The starting design was a nanobody that sat against its target, an N-acetyltransferase domain-containing protein from Gammaproteobacteria, using framework residues as well as all three CDR loops. Structures and binding outcomes alike were computed predictions, and none was measured.

Target: MPWPYPTDGALTYLRDNALPAMARGEEWHWSIRLKSAPGQLIGNISLMNEQDNNRGFWLAPKWQGQGLMSEASAAVTEYWFKPLGRSVLRVPKAALNVGSRKLSQRTGMRLIGTDEGDFVSGRLPREIWEITREEWLQQR

Starting nanobody: QVQLVETGGGLVQPGGSLRLSCTASGFTFSSYAMTWYRQAPGKQRELVAVIDYRGIIANYTDSVRGRFTISRDNTKNMVYLQMNSLKPEDTAVYYCNVASSKSWGQGTQVTVSS

Co-folded model of the target and the binder:
Amino acid sequence: MPWPYPTDGALTYLRDNALPAMARGEEWHWSIRLKSAPGQLIGNISLMNEQDNNRGFWLAPKWQGQGLMSEASAAVTEYWFKPLGRSVLRVPKAALNVGSRKLSQRTGMRLIGTDEGDFVSGRLPREIWEITREEWLQQR
Amino acid sequence: QVQLVETGGGLVQPGGSLRLSCTASGFTFSSYAMTWYRQAPGKQRELVAVIDYRGIIANYTDSVRGRFTISRDNTKNMVYLQMNSLKPEDTAVYYCNVASSKSWGQGTQVTVSS
């Protein structure tokens, strides 16, 4: 299957290929670019083999609110489940991050627990969200 | 509250070097990715570089790749931008930030002029 899926999106990605953890199959990192201006860095994607934190991504504030975060989320989640063949995706969310929670809800993730985590504004309630490969496949 | 103080800017000739520093406070510094942005006169602020919370993974906009190096010192809550082979198009106010934050410092002016 070609990546990123869908292939008609506005984003392209450059893989960081110099890291020992990526060579060992533990972490995967890409910079996010626009296809229309691929030389311009606009964000980052990470995938990790951590118990409750498998996926992180962000876009610079200028590029938020334009559907690009949904596109990036779909691309990286597809990479996790298909090229990487993982069975479950878990991500932490700050309880007050409404935009990130809305994206998790729209993509079919389920809240499975809460604890406390370190965020920019201090230690706050942290939500753990999950989707399985089977659940993700059923929504496609 | 997030506070960011940028220093190290100045006037330099093309081909020269500068090292920018950013002191960060008001958050758990070692838990977050840090960024550098720049804003040239009459242009929008653009992301230049990002470094992960450990200081291991860095990415750059293409116009600075190979010339600029982002780094961090988690024991001092500082992030740096080493700028080499400076060009007139690098002239801008430079800002550090914690990733995705909308809080900004005053920035530091870099001017590259012959």

In sequential numbering along each chain, the binder's T35, L47, V50 and A99 gathered around the target's W58. In CDR1, Y32 hydrogen-bonded to the target backbone from D118 to V120. In CDR2, R54 formed a salt bridge with the target's E27, and framework D62 formed another with the target's R33. Each mutant, with its replacements in the binder, was compared with the incumbent, the best design so far.

With R54->G and K102->E, predicted affinity decreased sharply. Glycine gave up the salt bridge to the target's E27, and glutamate in CDR3 lost the lysine's contact with the target's P61. A new hydrogen bond from the binder's Y53 to the target's E50 apparently could not compensate.

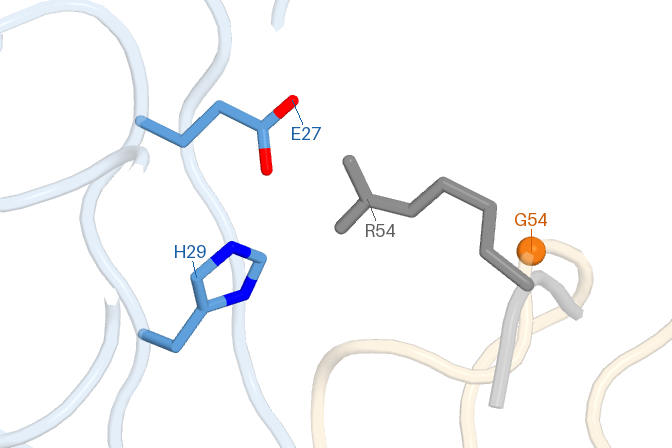
R54->G is shown near the target's E27 and H29, with the old side chain in gray, the new residue in orange and target residues in blue. Each close-up shows one of several predicted models, with close polar atoms joined by dashes; the text counts only contacts that most of the models share.

The CDR2 mutant I56->L with N59->F was far inferior by the score. I56 had only grazed the target's L19, whereas N59 had rested on its S31 and hydrogen-bonded to its N44. Phenylalanine adds bulk and cannot make that bond, a possible cause, although the mutant could not be placed reliably.

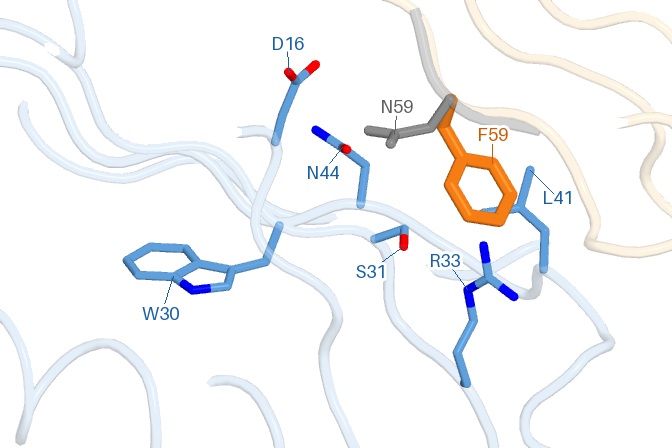
N59->F is laid onto the earlier pose, among the target's D16, S31, R33, L41 and N44.

Y53->L with R54->K decreased predicted affinity. Lysine kept the salt bridge to the target's E27, while leucine lost the tyrosine's faint contact with its E50. Keeping the positive charge was therefore not enough in this pair; either arginine's broader hydrogen-bonding group or the tyrosine may have mattered.

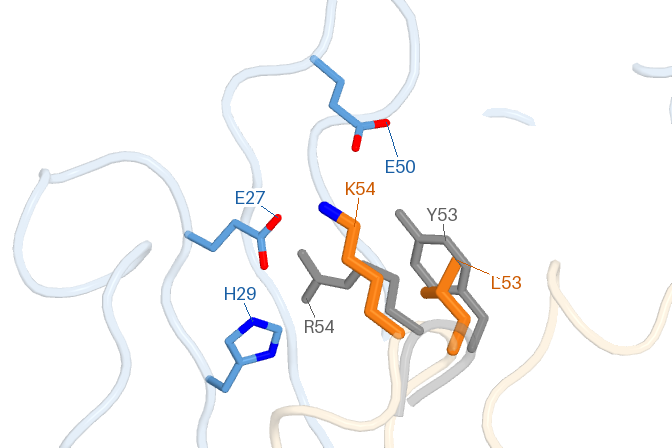
Y53->L and R54->K appear with the target's E27, H29 and E50.

For G26->D with R54->T, the decrease in predicted affinity was large. No dependable pose emerged. Threonine is too short and lacks the charge to replace arginine opposite the target's E27, and aspartate put a charge where CDR1 had brushed the target's hydrophobic V120.

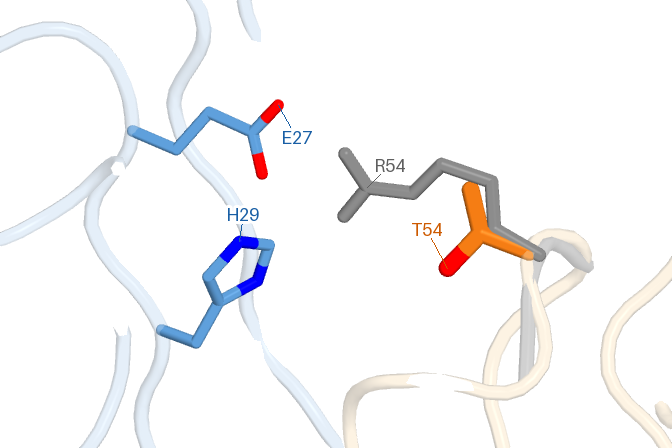
R54->T is superimposed on the earlier pose beside the target's E27 and H29.

In CDR3, A99->G with S100->K proved far inferior by the score. Glycine removed the methyl group that had lain against the target's W58, and a long, charged lysine replaced a serine that had skimmed its W58, L59, P61 and Q64. Either could have disturbed this patch, but the mutant's placement was uncertain.

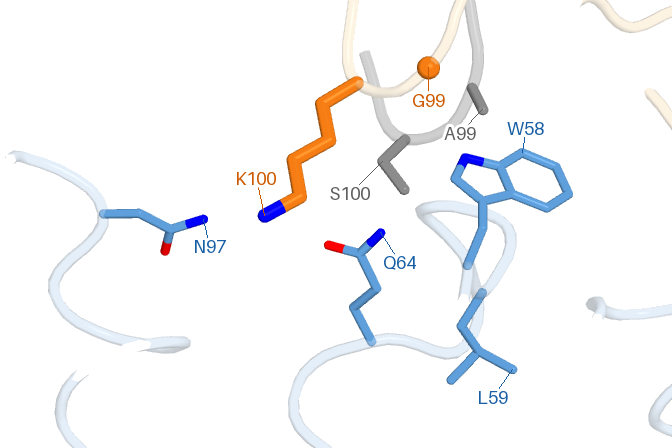
A99->G and S100->K are drawn with the target's W58, L59, Q64 and N97.

F27->I with K102->N left predicted affinity essentially unchanged. Isoleucine in CDR1 settled against the target's V120, which phenylalanine had hardly reached, and asparagine kept the contact with its P61. Elsewhere, the binder's N59 lost its hydrogen bond to the target's N44, so gains and losses may have cancelled.

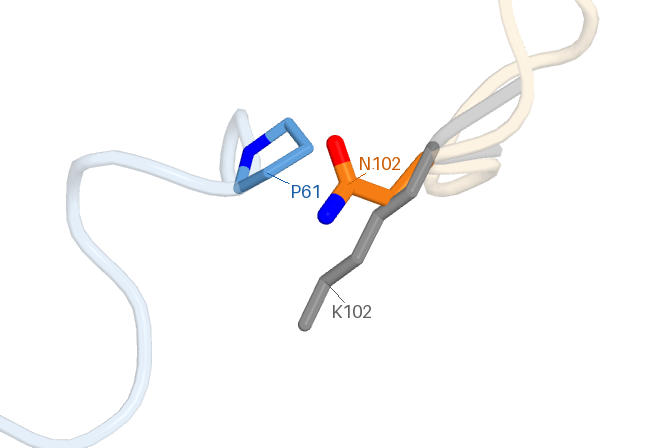
K102->N is shown beside the target's P61.

The mutant carrying F27->L and V98->I was superior by the score and became the incumbent. Local contacts did not explain this: leucine had no consistent partner, and isoleucine in CDR3 touched the target's V120 less than valine had. The gains appeared in CDR2, where I56 packed against the target's L19, the A58 backbone hydrogen-bonded to its N17, and N59 bonded to its D16. The nanobody may have seated itself slightly differently.

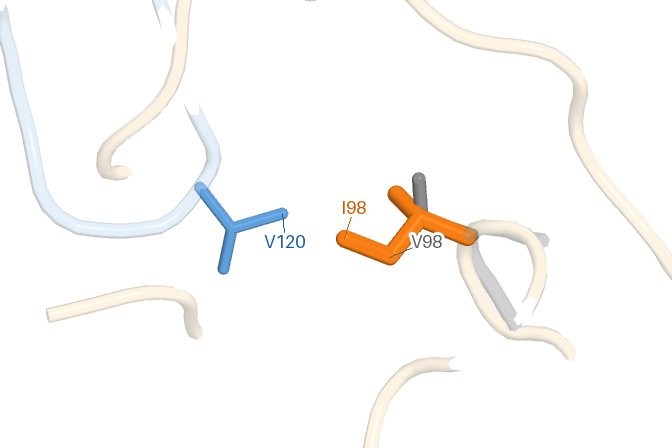
V98->I is shown beside the target's V120.

With I57->V and S100->N, predicted affinity increased, and both were carried forward in the new incumbent. Valine in CDR2 kept the contact with the target's H29 but gave up those with its N17 and L19, and framework Y37 came away from the target's A60. Asparagine, where serine had only grazed the target's W58, hydrogen-bonded to both W58 and Q64. The longer reach of its amide plausibly supplied the gain, though the two replacements were not separated.

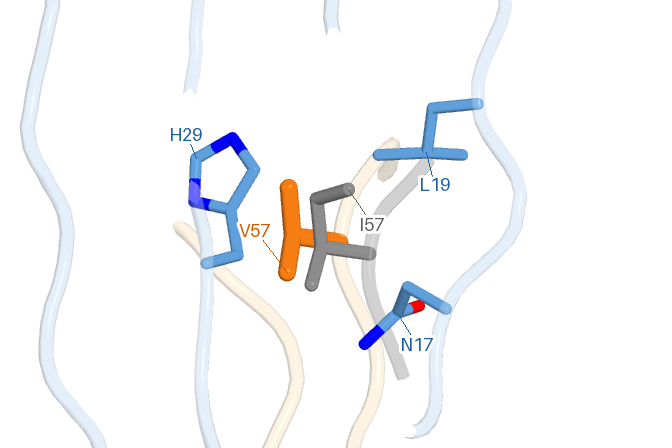
I57->V appears with the target's N17, L19 and H29.

I98->V with K102->E was about equal to the incumbent by the score. Valine lost a marginal contact with the target's V120, and glutamate lay against its P61, which lysine no longer touched consistently. This tolerance of glutamate suggested that R54->G had been the costlier part of the first mutant.

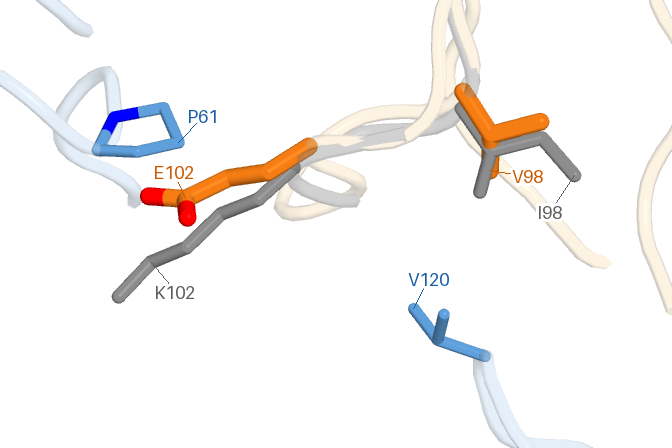
I98->V and K102->E are drawn with the target's V120 and P61.

Predicted affinity decreased with L27->I and V57->Y. In the incumbent, L27 rested on the target's G122; isoleucine merely brushed its V120. Tyrosine spread across the target's D16, L19 and H29 and hydrogen-bonded to its N44, and framework Y37 and Q44 gained packing. However, the binder's I56, A58 and N59 lost their links to the target's L19, N17 and D16. The large ring probably made its contacts at its neighbours' expense.

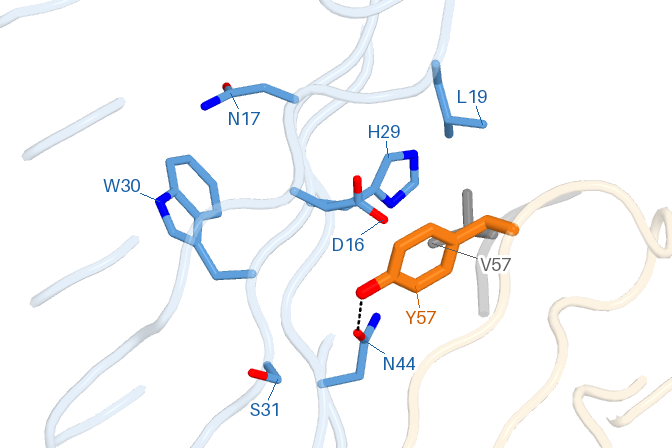
V57->Y is shown among target residues including D16, N17, L19, H29 and N44.

A33->P with I98->V made no appreciable difference to predicted affinity. Neither alanine nor proline at this CDR1 position engaged the target steadily, and valine, like isoleucine, only skimmed the target's V120. Isoleucine at binder position 98 again looked dispensable.

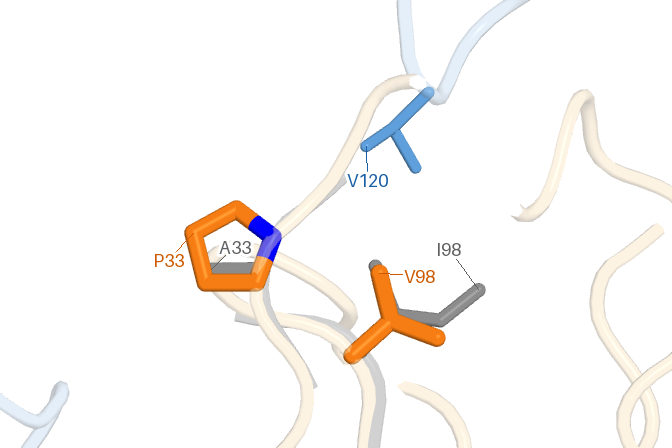
A33->P and I98->V are shown with the target's V120.

The combination of V57->N and A99->Y was far inferior by the score. It yielded no trustworthy pose. A polar amide replaced the valine lying on the target's H29, and a rigid aromatic ring replaced the alanine against its W58. Weaker packing at one site or crowding at the other could have been responsible.

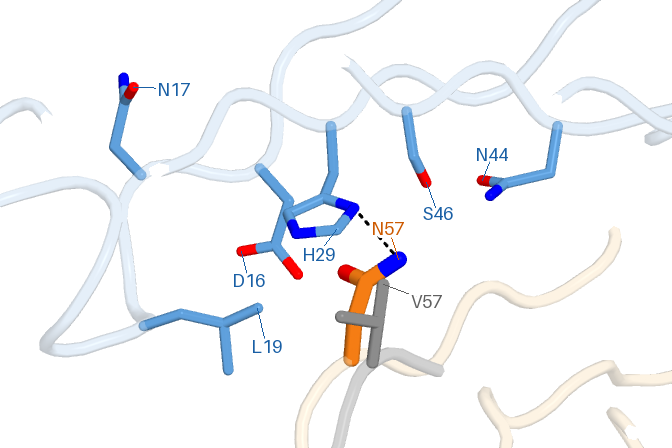
V57->N appears with target residues including N17, L19, H29 and N44.

Predicted affinity held about level with L27->F and A33->P. Phenylalanine lost the leucine's contact with the target's G122, and proline again found no steady partner. Both replacements behind the first improvement had now been reversed in separate mutants without evident cost, so neither could claim that gain alone.

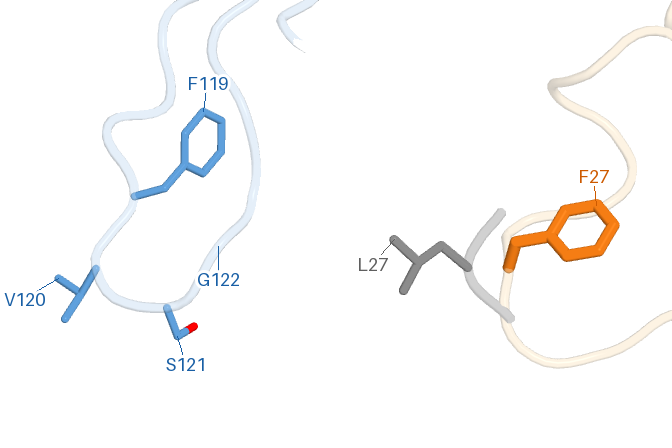
L27->F is drawn beside the target's F119, V120, S121 and G122.

S31->T with V50->I decreased predicted affinity steeply. The CDR1 serine had made only glancing contact with the target's D118, whereas V50 in CDR2 had packed against its W58. Each replacement added just one carbon. A tight fit against the tryptophan was the likelier explanation, but without a reliable pose this remained an inference.

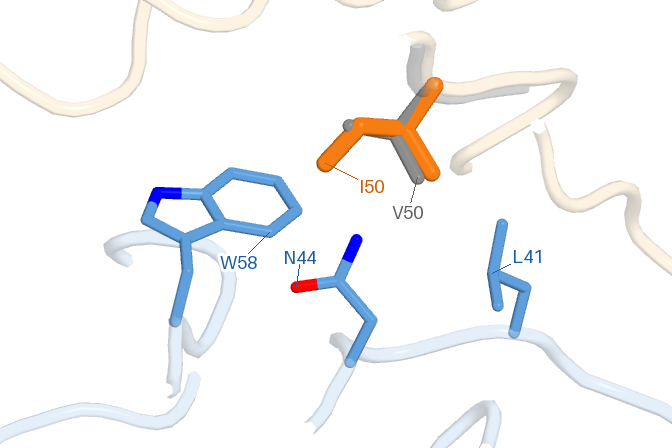
V50->I is laid onto the earlier pose near the target's L41, N44 and W58.

L27->M with V57->S was inferior by the score. Methionine traded the target's G122 for a slight touch on its V120, while serine stayed against its H29 and added a hydrogen bond there. The binder's V50 also reached the target's N44, and R54 gained a salt bridge to its E50. Against this, the binder's Y32 lost its bond to the target's F119 backbone and I56 left the target's L19, losses that may have outweighed the new contacts.

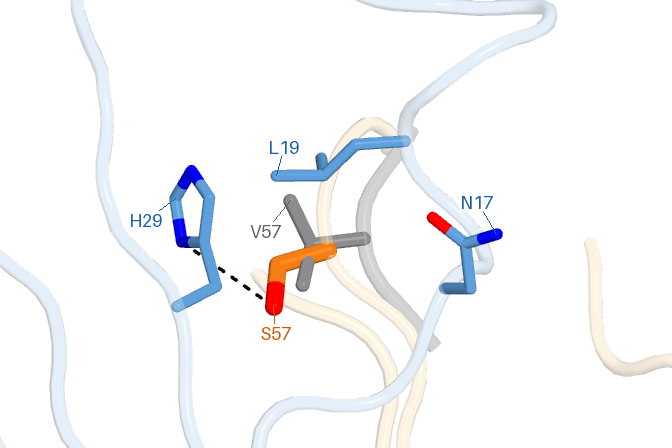
V57->S is shown with the target's N17, L19 and H29.

T28->V with N100->F brought a large decrease in predicted affinity. Valine in CDR1 preserved the threonine's contact with the target's D118, but phenylalanine lost both hydrogen bonds to its W58 and Q64 and found no steady contact instead. The pose shifted, and the binder's A58 lost its backbone bond to the target's N17. This supported a role for the amide at binder position 100.

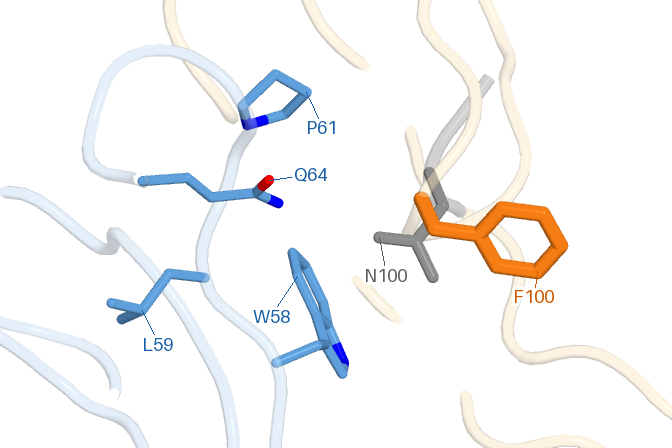
N100->F appears with the target's W58, L59, P61 and Q64.

By the score, R54->I with V57->M was far inferior. Isoleucine could not pair with the target's E27, and methionine put a longer chain where valine had met its H29. The pose was unresolved, but the result agreed with the other mutants lacking the arginine.

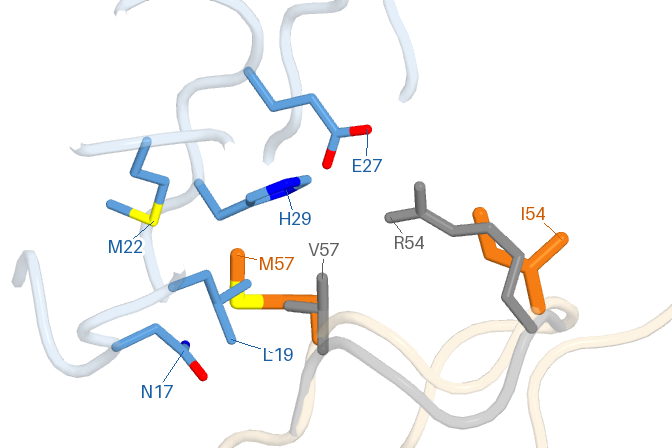
R54->I and V57->M are placed on the earlier pose with the target's N17, L19, M22, E27 and H29.

T28->L with A99->R left predicted affinity much the same. Leucine kept the contact with the target's D118, and arginine lay against its W58 as alanine had. Binder position 99 could thus accept a large residue, perhaps because a flexible chain can run along the tryptophan ring.

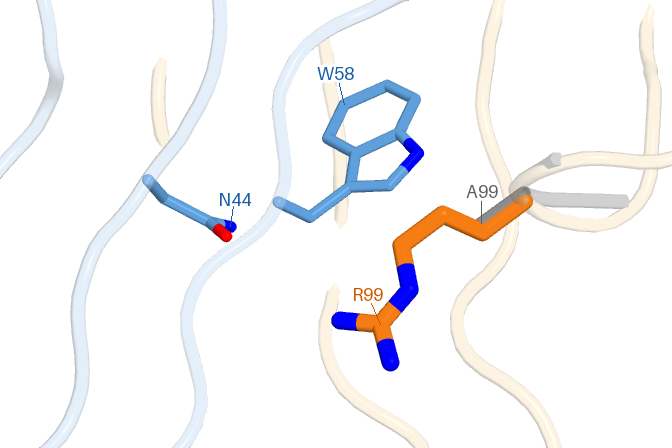
A99->R is shown with the target's N44 and W58.

The best design overall carried F27->L, I57->V, V98->I and S100->N. It was far superior to the start by the score, with an interface predicted at moderate confidence.

Final nanobody: QVQLVETGGGLVQPGGSLRLSCTASGLTFSSYAMTWYRQAPGKQRELVAVIDYRGIVANYTDSVRGRFTISRDNTKNMVYLQMNSLKPEDTAVYYCNIANSKSWGQGTQVTVSS

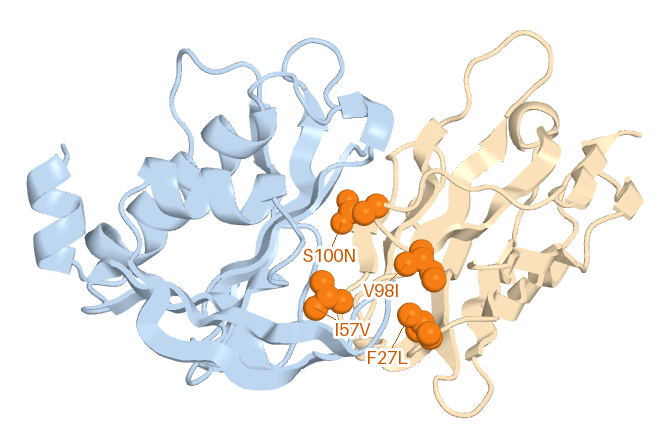
The whole final complex is shown with the target in pale blue, the binder in pale orange and the changed side chains as orange spheres.

For this target, the predictions favored close packing around its W58 by the binder's T35, L47, V50 and A99, with asparagine at binder position 100 bonding to the target's W58 and Q64. In CDR2 they favored arginine at 54 opposite the target's E27, a compact hydrophobic residue at 57 against its H29, and asparagine at 59 for its D16 and N44. The binder's Y32 and framework residues 60 to 62 also supplied hydrogen bonds in the final model, though they were never varied.

Binder positions 27, 28, 33, 98 and 102 each tolerated some change. The predictions argued against removing R54, enlarging V50, placing aromatic rings at 57, 59, 99 or 100, or making 57 polar. Because replacements always came in pairs, these preferences remained inferences.